Scientist: The target is antibiotic biosynthesis monooxygenase from an Oscillospiraceae bacterium: MSEVKNIHKKGDNIMTPYTIYVIYSCIPGKREAFLQAMADAGIAEKVRAEDGCIFYDYYIPLDNDNDILLLEKWESKEHQQKHCEQPHMALLRSMKPEYVADGRMGEFKLL

The starting nanobody, numbered sequentially, is: DVQLQASGGGSVQAGGSLRLSCVASQNLFPNYPLGWYRQVPGSQRERVALISDGGTKYAGSVEGRFTISRDNAKNSIYLQMNNLKPEDSAVYYCRADSYAVYWGQGTQVTVSS

Modelled complex:
Amino acid sequence: MSEVKNIHKKGDNIMTPYTIYVIYSCIPGKREAFLQAMADAGIAEKVRAEDGCIFYDYYIPLDNDNDILLLEKWESKEHQQKHCEQPHMALLRSMKPEYVADGRMGEFKLL
Amino acid sequence: DVQLQASGGGSVQAGGSLRLSCVASQNLFPNYPLGWYRQVPGSQRERVALISDGGTKYAGSVEGRFTISRDNAKNSIYLQMNNLKPEDSAVYYCRADSYAVYWGQGTQVTVSS
Repeated sequence: MSEVKNIHKKGDNIMTPYTIYVIYSCIPGKREAFLQAMADAGIAEKVRAEDGCIFYDYYIPLDNDNDILLLEKWESKEHQQKHCEQPHMALLRSMKPEYVADGRMGEFKLL
Repeated sequence: DVQLQASGGGSVQAGGSLRLSCVASQNLFPNYPLGWYRQVPGSQRERVALISDGGTKYAGSVEGRFTISRDNAKNSIYLQMNNLKPEDSAVYYCRADSYAVYWGQGTQVTVSS
């Protein structure tokens, strides 16, 4: 089931899907404001329109008042690297000191 | 991953000066917001200074007394702290904002009256 789609071998090392998570731990009381600031700047809409973006979605943990989980998947790591260079990503980075107390990322393979 | 190492803390009498340094293990520059934060036991870390593409920002309690700067060739940021007050006593941390948030291990500043 998981290997139904064709993965192009040579170009596929460049085009191998790349999945990451990001956890923003917002400054207490600022989670909703951060979500609103990102929405007002159109961050998610602009990211989803980028070449190679498969998904870019936010989730709220049930038992934590400060955290946001972001899941993103790109057609390749190279697409995600180009994404990091976009003007809207520079804007997002400039917001983080005002809203985000801590943050981490990782990559994983979805089965 | 980025490792940050802060230094330059110590003890000083009120009115004195200290300069904090923070060295990164790899290039963070030029695109990443960089800052200095401080923490007293039992409280959250508070930002005292930020340097980014938009310039510098300071907490009101330190404005005019503290100056943040960076040296891209040395992968370093600095905090010049002048006219120190006892309420400036804290552990000071440097921070870098990239895809994740990276923190230095902290350096203690103690200001006696």

All structures and outcomes here are computed by structure prediction, not measured.

What happens with Y32W, L50Y and V101S? The binder's Y32 rests on target R93, L50 on target P97, and V101 on target D102 and G103, pairing backbones with G103.

Colleague: The variant ranks far lower, with no reliable placement on the target. The larger rings may crowd the interface, but no mutation is isolated.

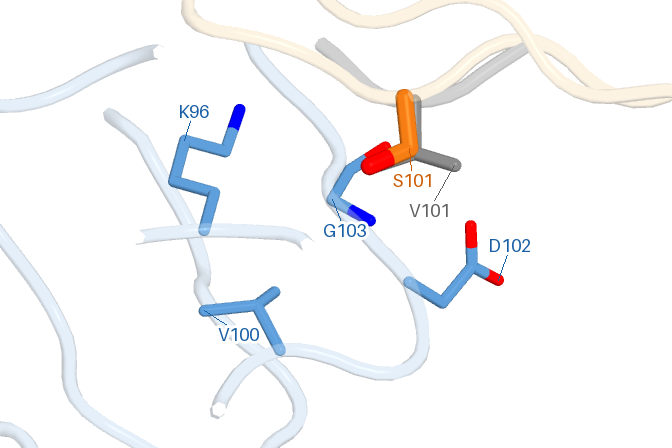
V101S near target K96, V100, D102 and G103, with the old side chain gray, the new one orange and target residues blue. Throughout, dashed lines are the polar contacts of just the one model drawn; some don't hold up in repeat predictions, and the text doesn't count them.

Scientist: What about Y32L and D97S? Y32 in CDR1 contacts target R93, and D97 in CDR3 contacts target P97.

Colleague: That is a large predicted loss. The binding arrangement is uncertain, so contacts cannot explain it.

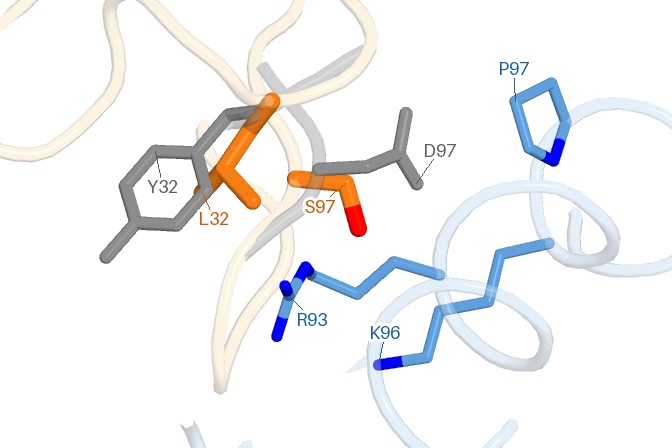
D97S and Y32L overlaid on the earlier pose, near target R93, K96 and P97.

Scientist: And N31L, P33V and L50V? N31 grazes target R93, P33 touches R93 and P97, and L50 touches P97.

Colleague: They rank about level, so the starting design remains the template. The nanobody shifts: L31 reaches target C84, and both valines keep their predecessors' partners. Binder D53 gains a salt bridge to target R93, perhaps offsetting those that binder R47 and K57 lose with target E98.

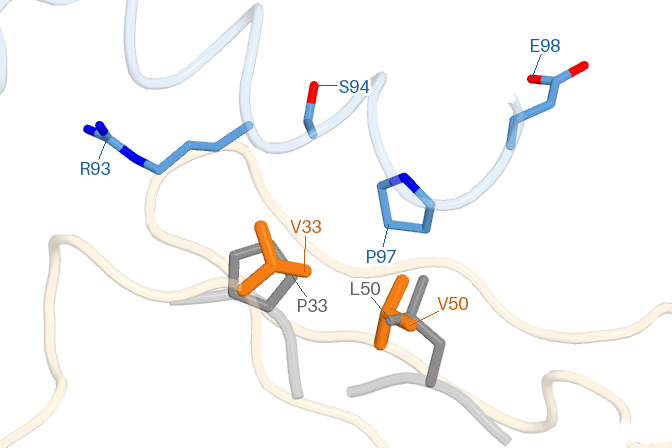
P33V and L50V beside target R93, S94, P97 and E98.

Scientist: How do R95P, Y99N and A100L fare in CDR3? R95 hydrogen-bonds to the backbone of target V100 and A101, Y99 fills a pocket between target helices and strands, and A100 touches target R104.

Colleague: Far worse, and the complex is unresolved. Proline cannot reproduce arginine's hydrogen bonds and restricts the backbone, though the other mutations may contribute.

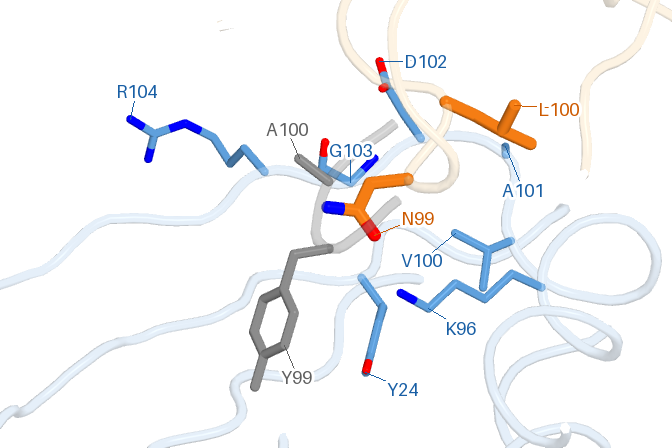
Y99N and A100L overlaid on the earlier pose, near target Y24, K96 and V100 through R104.

Scientist: Take N31S, L50F and D97N. N31 skims target R93, while L50 and D97 both meet target P97.

Colleague: They are predicted to impair binding severely. Without a dependable structure, the cause stays open.

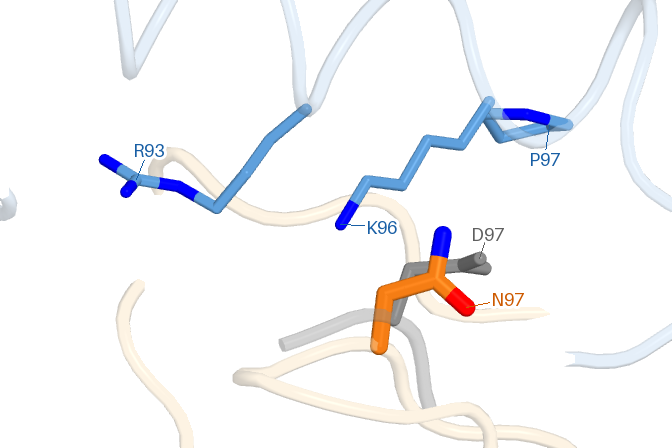
D97N overlaid on the earlier pose, near target R93, K96 and P97.

Scientist: What of Y99H and A100K? Y99 hydrogen-bonds to target E72 and H83 inside the pocket, and A100 lies against target R104.

Colleague: The pair ranks lower. H99 touches only target C84 and M105, without those bonds, while K100 contacts R104 and M105. Placing lysine beside a positive arginine may be costly, and so may burying a polar ring without partners.

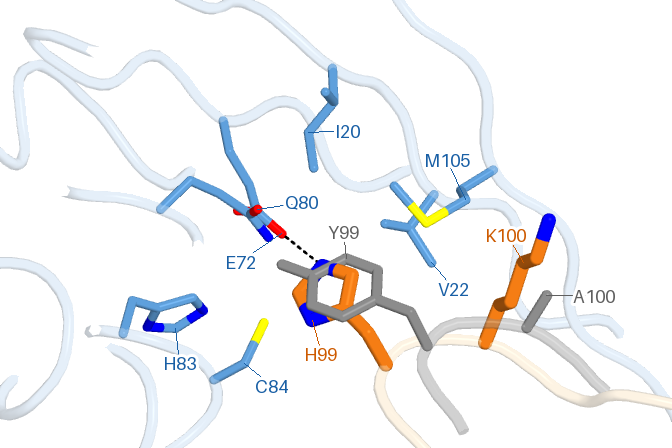
Y99H and A100K among target I20, V22, E72, Q80, H83, C84 and M105.

Scientist: And N31Y alone, where the asparagine only brushes target R93?

Colleague: It ranks far worse, with no trustworthy docking. A bulky ring may not fit here, so even a lightly engaged position can matter.

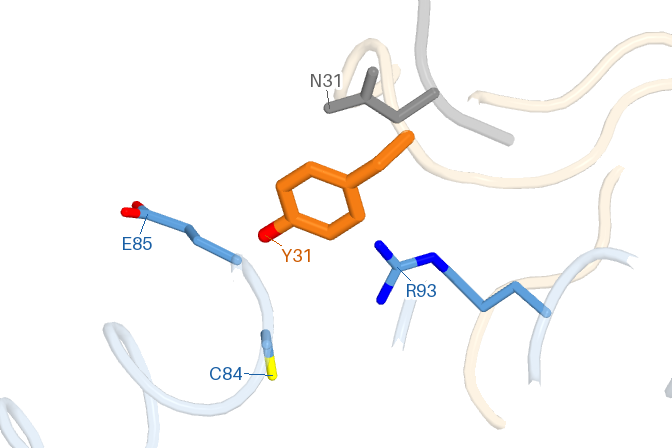
N31Y near target C84, E85 and R93.

Scientist: Suppose we combine Y32L and R95H. Y32 leans on target R93, and R95 bonds to the backbone of target V100 and A101.

Colleague: The predicted loss is large, and the placement is doubtful. Histidine may be too short for those bonds, but Y32L also appeared in an earlier loss.

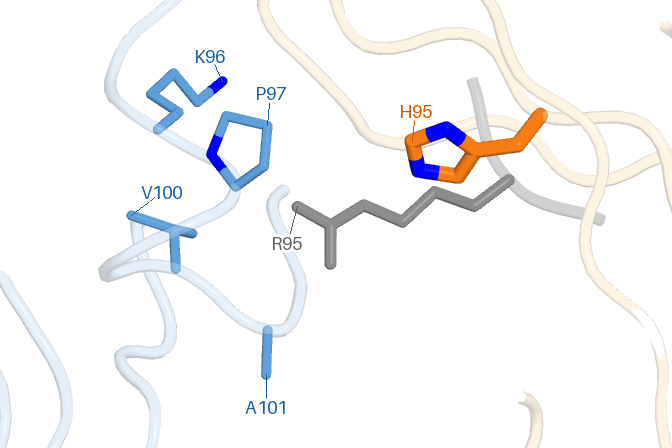
R95H near target K96, P97, V100 and A101.

Scientist: What does Y99T do? The tyrosine touches target I20, V22, E72, H83, C84, M89 and M105.

Colleague: It ranks higher and becomes the template. T99 keeps the backbone hydrogen bond to target K96 and the M105 contact, and binder D97 now touches K96 too. Giving up most of the pocket makes the gain hard to explain, but the ring is evidently dispensable in this background.

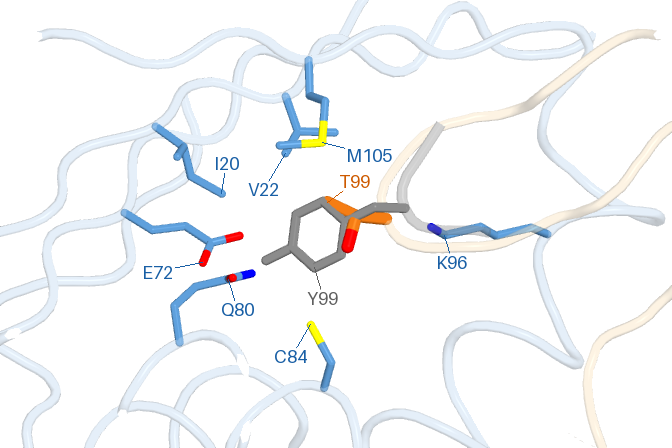
Y99T among target I20, V22, E72, Q80, C84, K96 and M105.

Scientist: From there, what about Y32W and P33F? Both original residues contact target R93, and P33 also meets P97.

Colleague: The variant ranks far lower and has no credible fit. Two enlarged side chains may overcrowd CDR1 against the target helix.

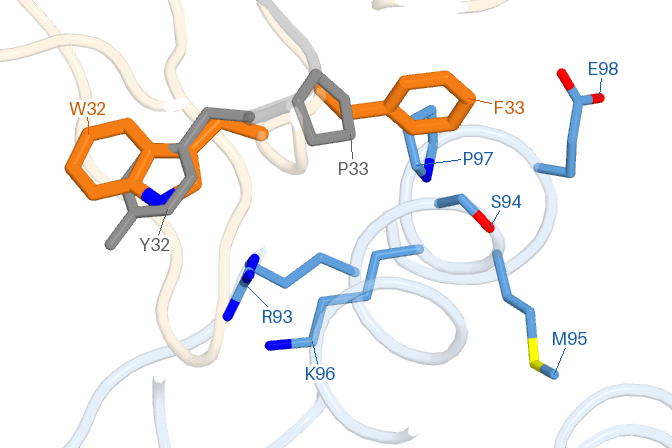
P33F and Y32W overlaid on the earlier pose, beside target R93 through E98.

Scientist: And Y32T with S98A? Y32 lies on target R93, and the backbone of S98 hydrogen-bonds to target K96.

Colleague: A predicted gain, and both mutations carry forward. A98 keeps the bond, which needs no side-chain hydroxyl. T32 hardly reaches R93, but binder F29 now settles against target C84 and E85. The smaller residue may let CDR1 reposition, although either mutation could be responsible.

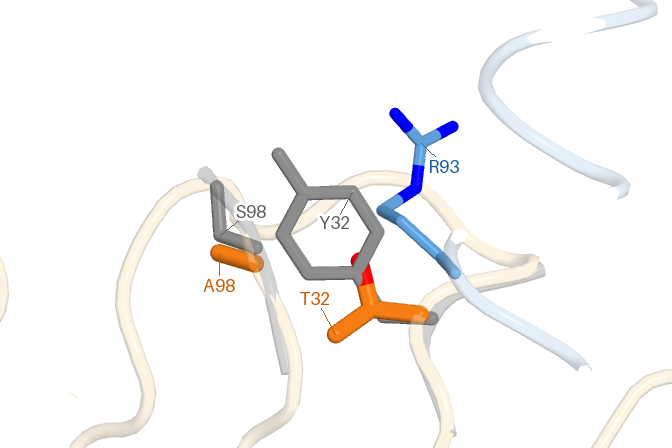
S98A and Y32T with target R93.

Scientist: How about A100I? The alanine now touches target R104 and M105.

Colleague: The ranking is essentially unchanged, so the template stays. I100 adds target G103, but binder V101 loses its backbone pairing with G103, and binder R95 its bond to target A101. Together with new contacts from binder V101 and W103, the changes seem to cancel.

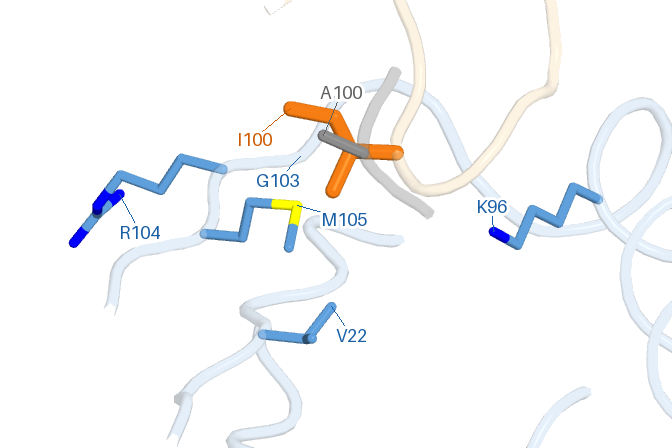
A100I beside target V22, K96, G103, R104 and M105.

Scientist: What if A100I comes with N31D and T99Y? In the template, N31 hydrogen-bonds to target R93, T99 meets K96 and M105, and A100 meets R104 and M105.

Colleague: The trio is predicted to improve binding and becomes the template. D31 forms a salt bridge with target R93 and touches A90. Y99 refills the pocket, bonding to target E72 and H83, and I100 adds G103. Since A100I alone was neutral and threonine earlier outranked tyrosine, the charge pair is a plausible source, though the mutations may depend on each other.

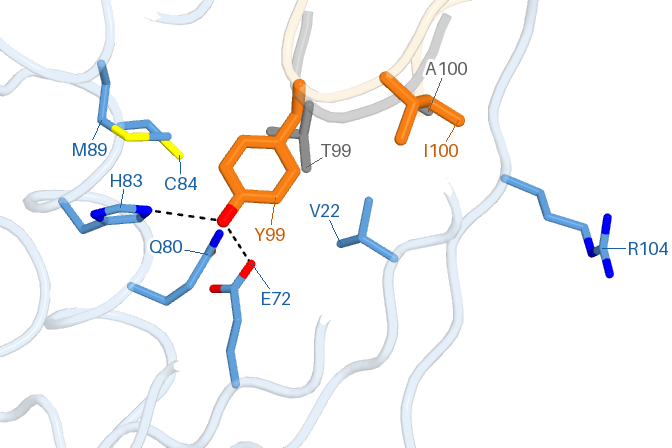
T99Y and A100I among target V22, E72, Q80, H83, C84, M89 and R104.

Scientist: Consider L50W and I100V. L50 in CDR2 rests on target P97, and I100 spans target G103 to M105.

Colleague: They rank far worse. W50 makes no consistent target contact, and binder Y99 loses target M89. The new valine keeps isoleucine's partners, so I suspect the tryptophan: every aromatic tried at 50 has accompanied a large loss, though never alone.

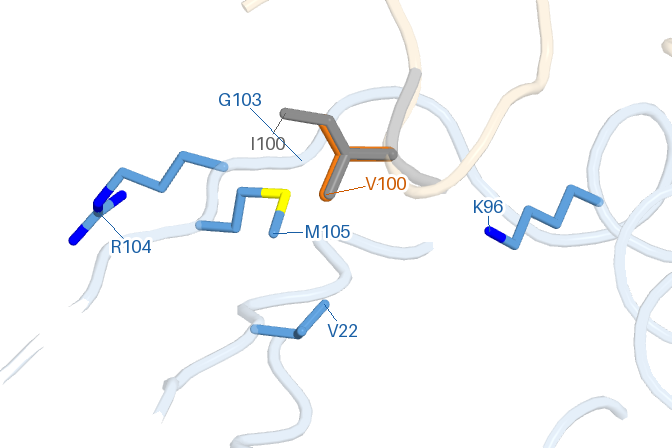
I100V beside target V22, K96, G103, R104 and M105.

Scientist: What about D31S, I100P and Y102F? D31 pairs with target R93, I100 lies along the target strand, and Y102 grazes target M105.

Colleague: The predicted loss is large. S31 has a hydrogen bond in place of the salt bridge, and F102 has no lasting contact. P100 stays on the strand, but binder Y99 loses target H83 and C84, suggesting that proline distorts the loop.

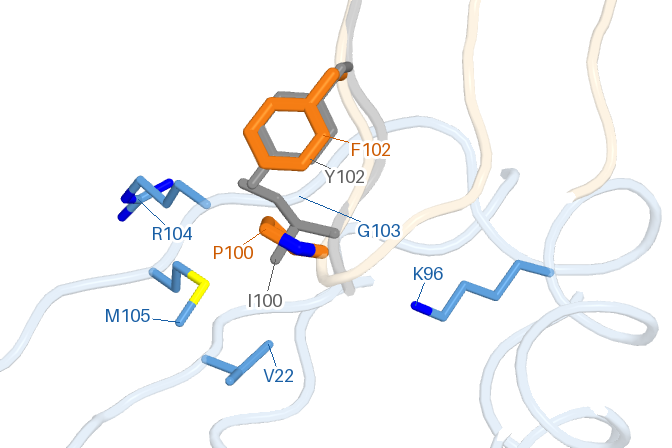
I100P and Y102F near target V22, K96, G103, R104 and M105.

Scientist: And F29Y, D31Y and P33K? All three original residues contact target R93, with F29 also on C84 and E85, D31 on A90, and P33 on P97.

Colleague: This ranks far lower, with no well-defined complex. Tyrosine at 31 was already unfavorable alone, and replacing an acid while adding a lysine probably suits R93 poorly.

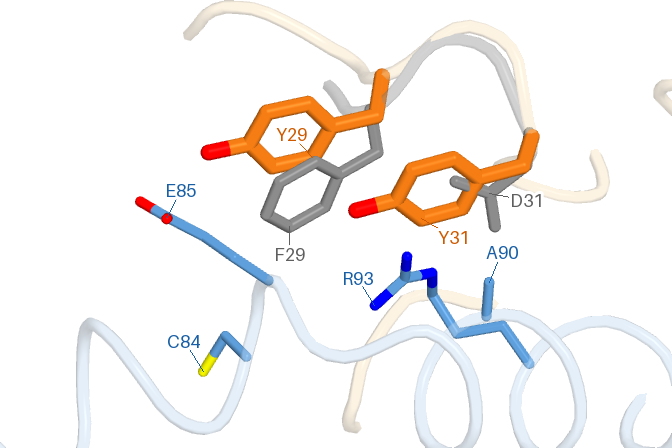
D31Y and F29Y overlaid on the earlier pose, near target C84, E85, A90 and R93.

Scientist: How do D31E, D97Y and A98G compare? D31 bridges to target R93, D97 touches target K96 and P97, and A98 bonds to K96 through its backbone.

Colleague: They are predicted to impair binding greatly. All three keep their partners, although binder R47 loses its salt bridge to target E98. The contacts explain little; glycine may loosen the loop, or the charge at 97 may matter.

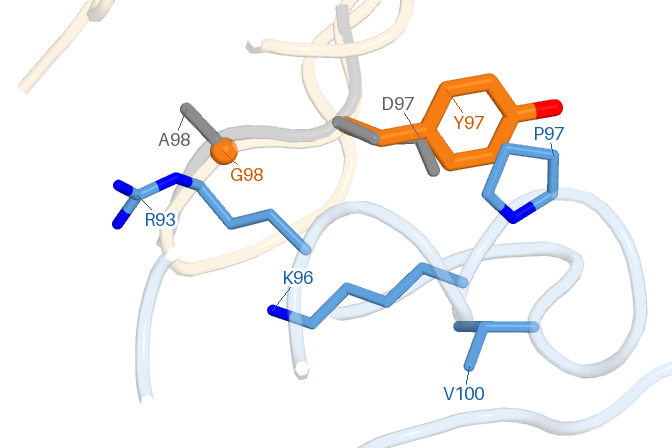
D97Y and A98G near target R93, K96, P97 and V100.

Scientist: What about F29S, D31T and T32D? F29 covers target C84, E85 and R93, D31 pairs with R93, and T32 only skims it.

Colleague: The variant ranks worse. D32 takes over the salt bridge, but S29 merely brushes R93 and T31 disengages. Moving the charge apparently does not make up for the lost packing.

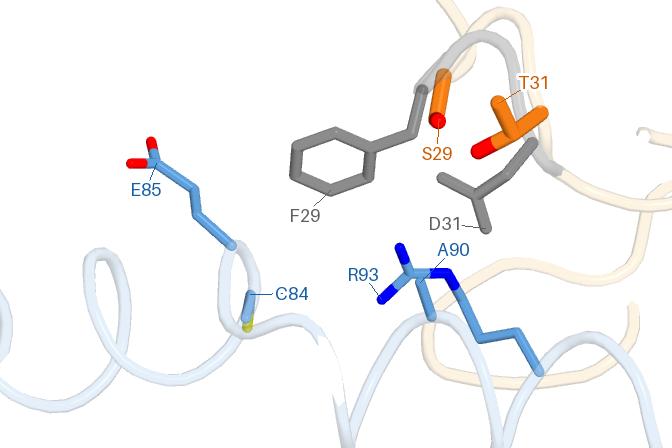
F29S and D31T near target C84, E85, A90 and R93.

Scientist: Which design ranks best overall?

Colleague: The template carrying N31D, Y32T, S98A and A100I, which ranks far above the start and has a confidently predicted interface: DVQLQASGGGSVQAGGSLRLSCVASQNLFPDTPLGWYRQVPGSQRERVALISDGGTKYAGSVEGRFTISRDNAKNSIYLQMNNLKPEDSAVYYCRADAYIVYWGQGTQVTVSS

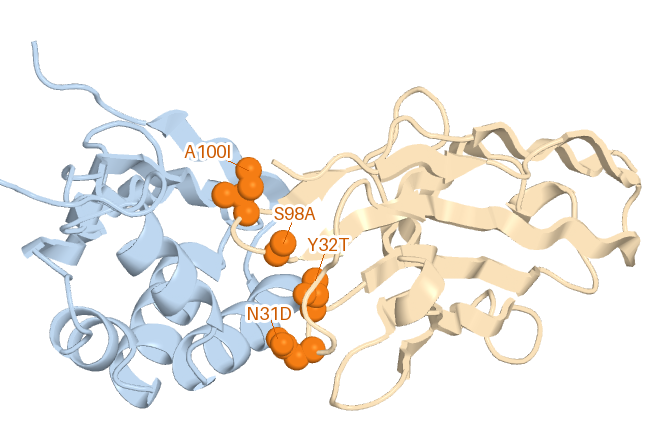
The whole final complex, with the target pale blue, the binder pale orange and side chains that differ from the start as orange spheres.

Scientist: So what does this target want from a binder?

Colleague: In CDR1, the predictions favor phenylalanine at 29 against target C84 and E85, aspartate at 31 facing target R93, and a small threonine at 32. Target P97 takes compact nonpolar residues at binder 33 and 50, and target E98 pairs with binder R47.

In CDR3, they favor keeping R95 and D97, which changed only in combinations that lost, and a backbone at 98 and 99 that bonds to target K96. Tyrosine at 99 fills the pocket around target E72 and H83, although threonine did better in an earlier background. Alanine or isoleucine suits 100, beside target R104 and M105.

The predictions argue against tyrosine at 31. Less certainly, because these mutations came in groups, they also disfavor tryptophan or leucine at 32, aromatics at 33 and 50, lysine near the target's arginines, and proline or glycine at the CDR3 positions tried.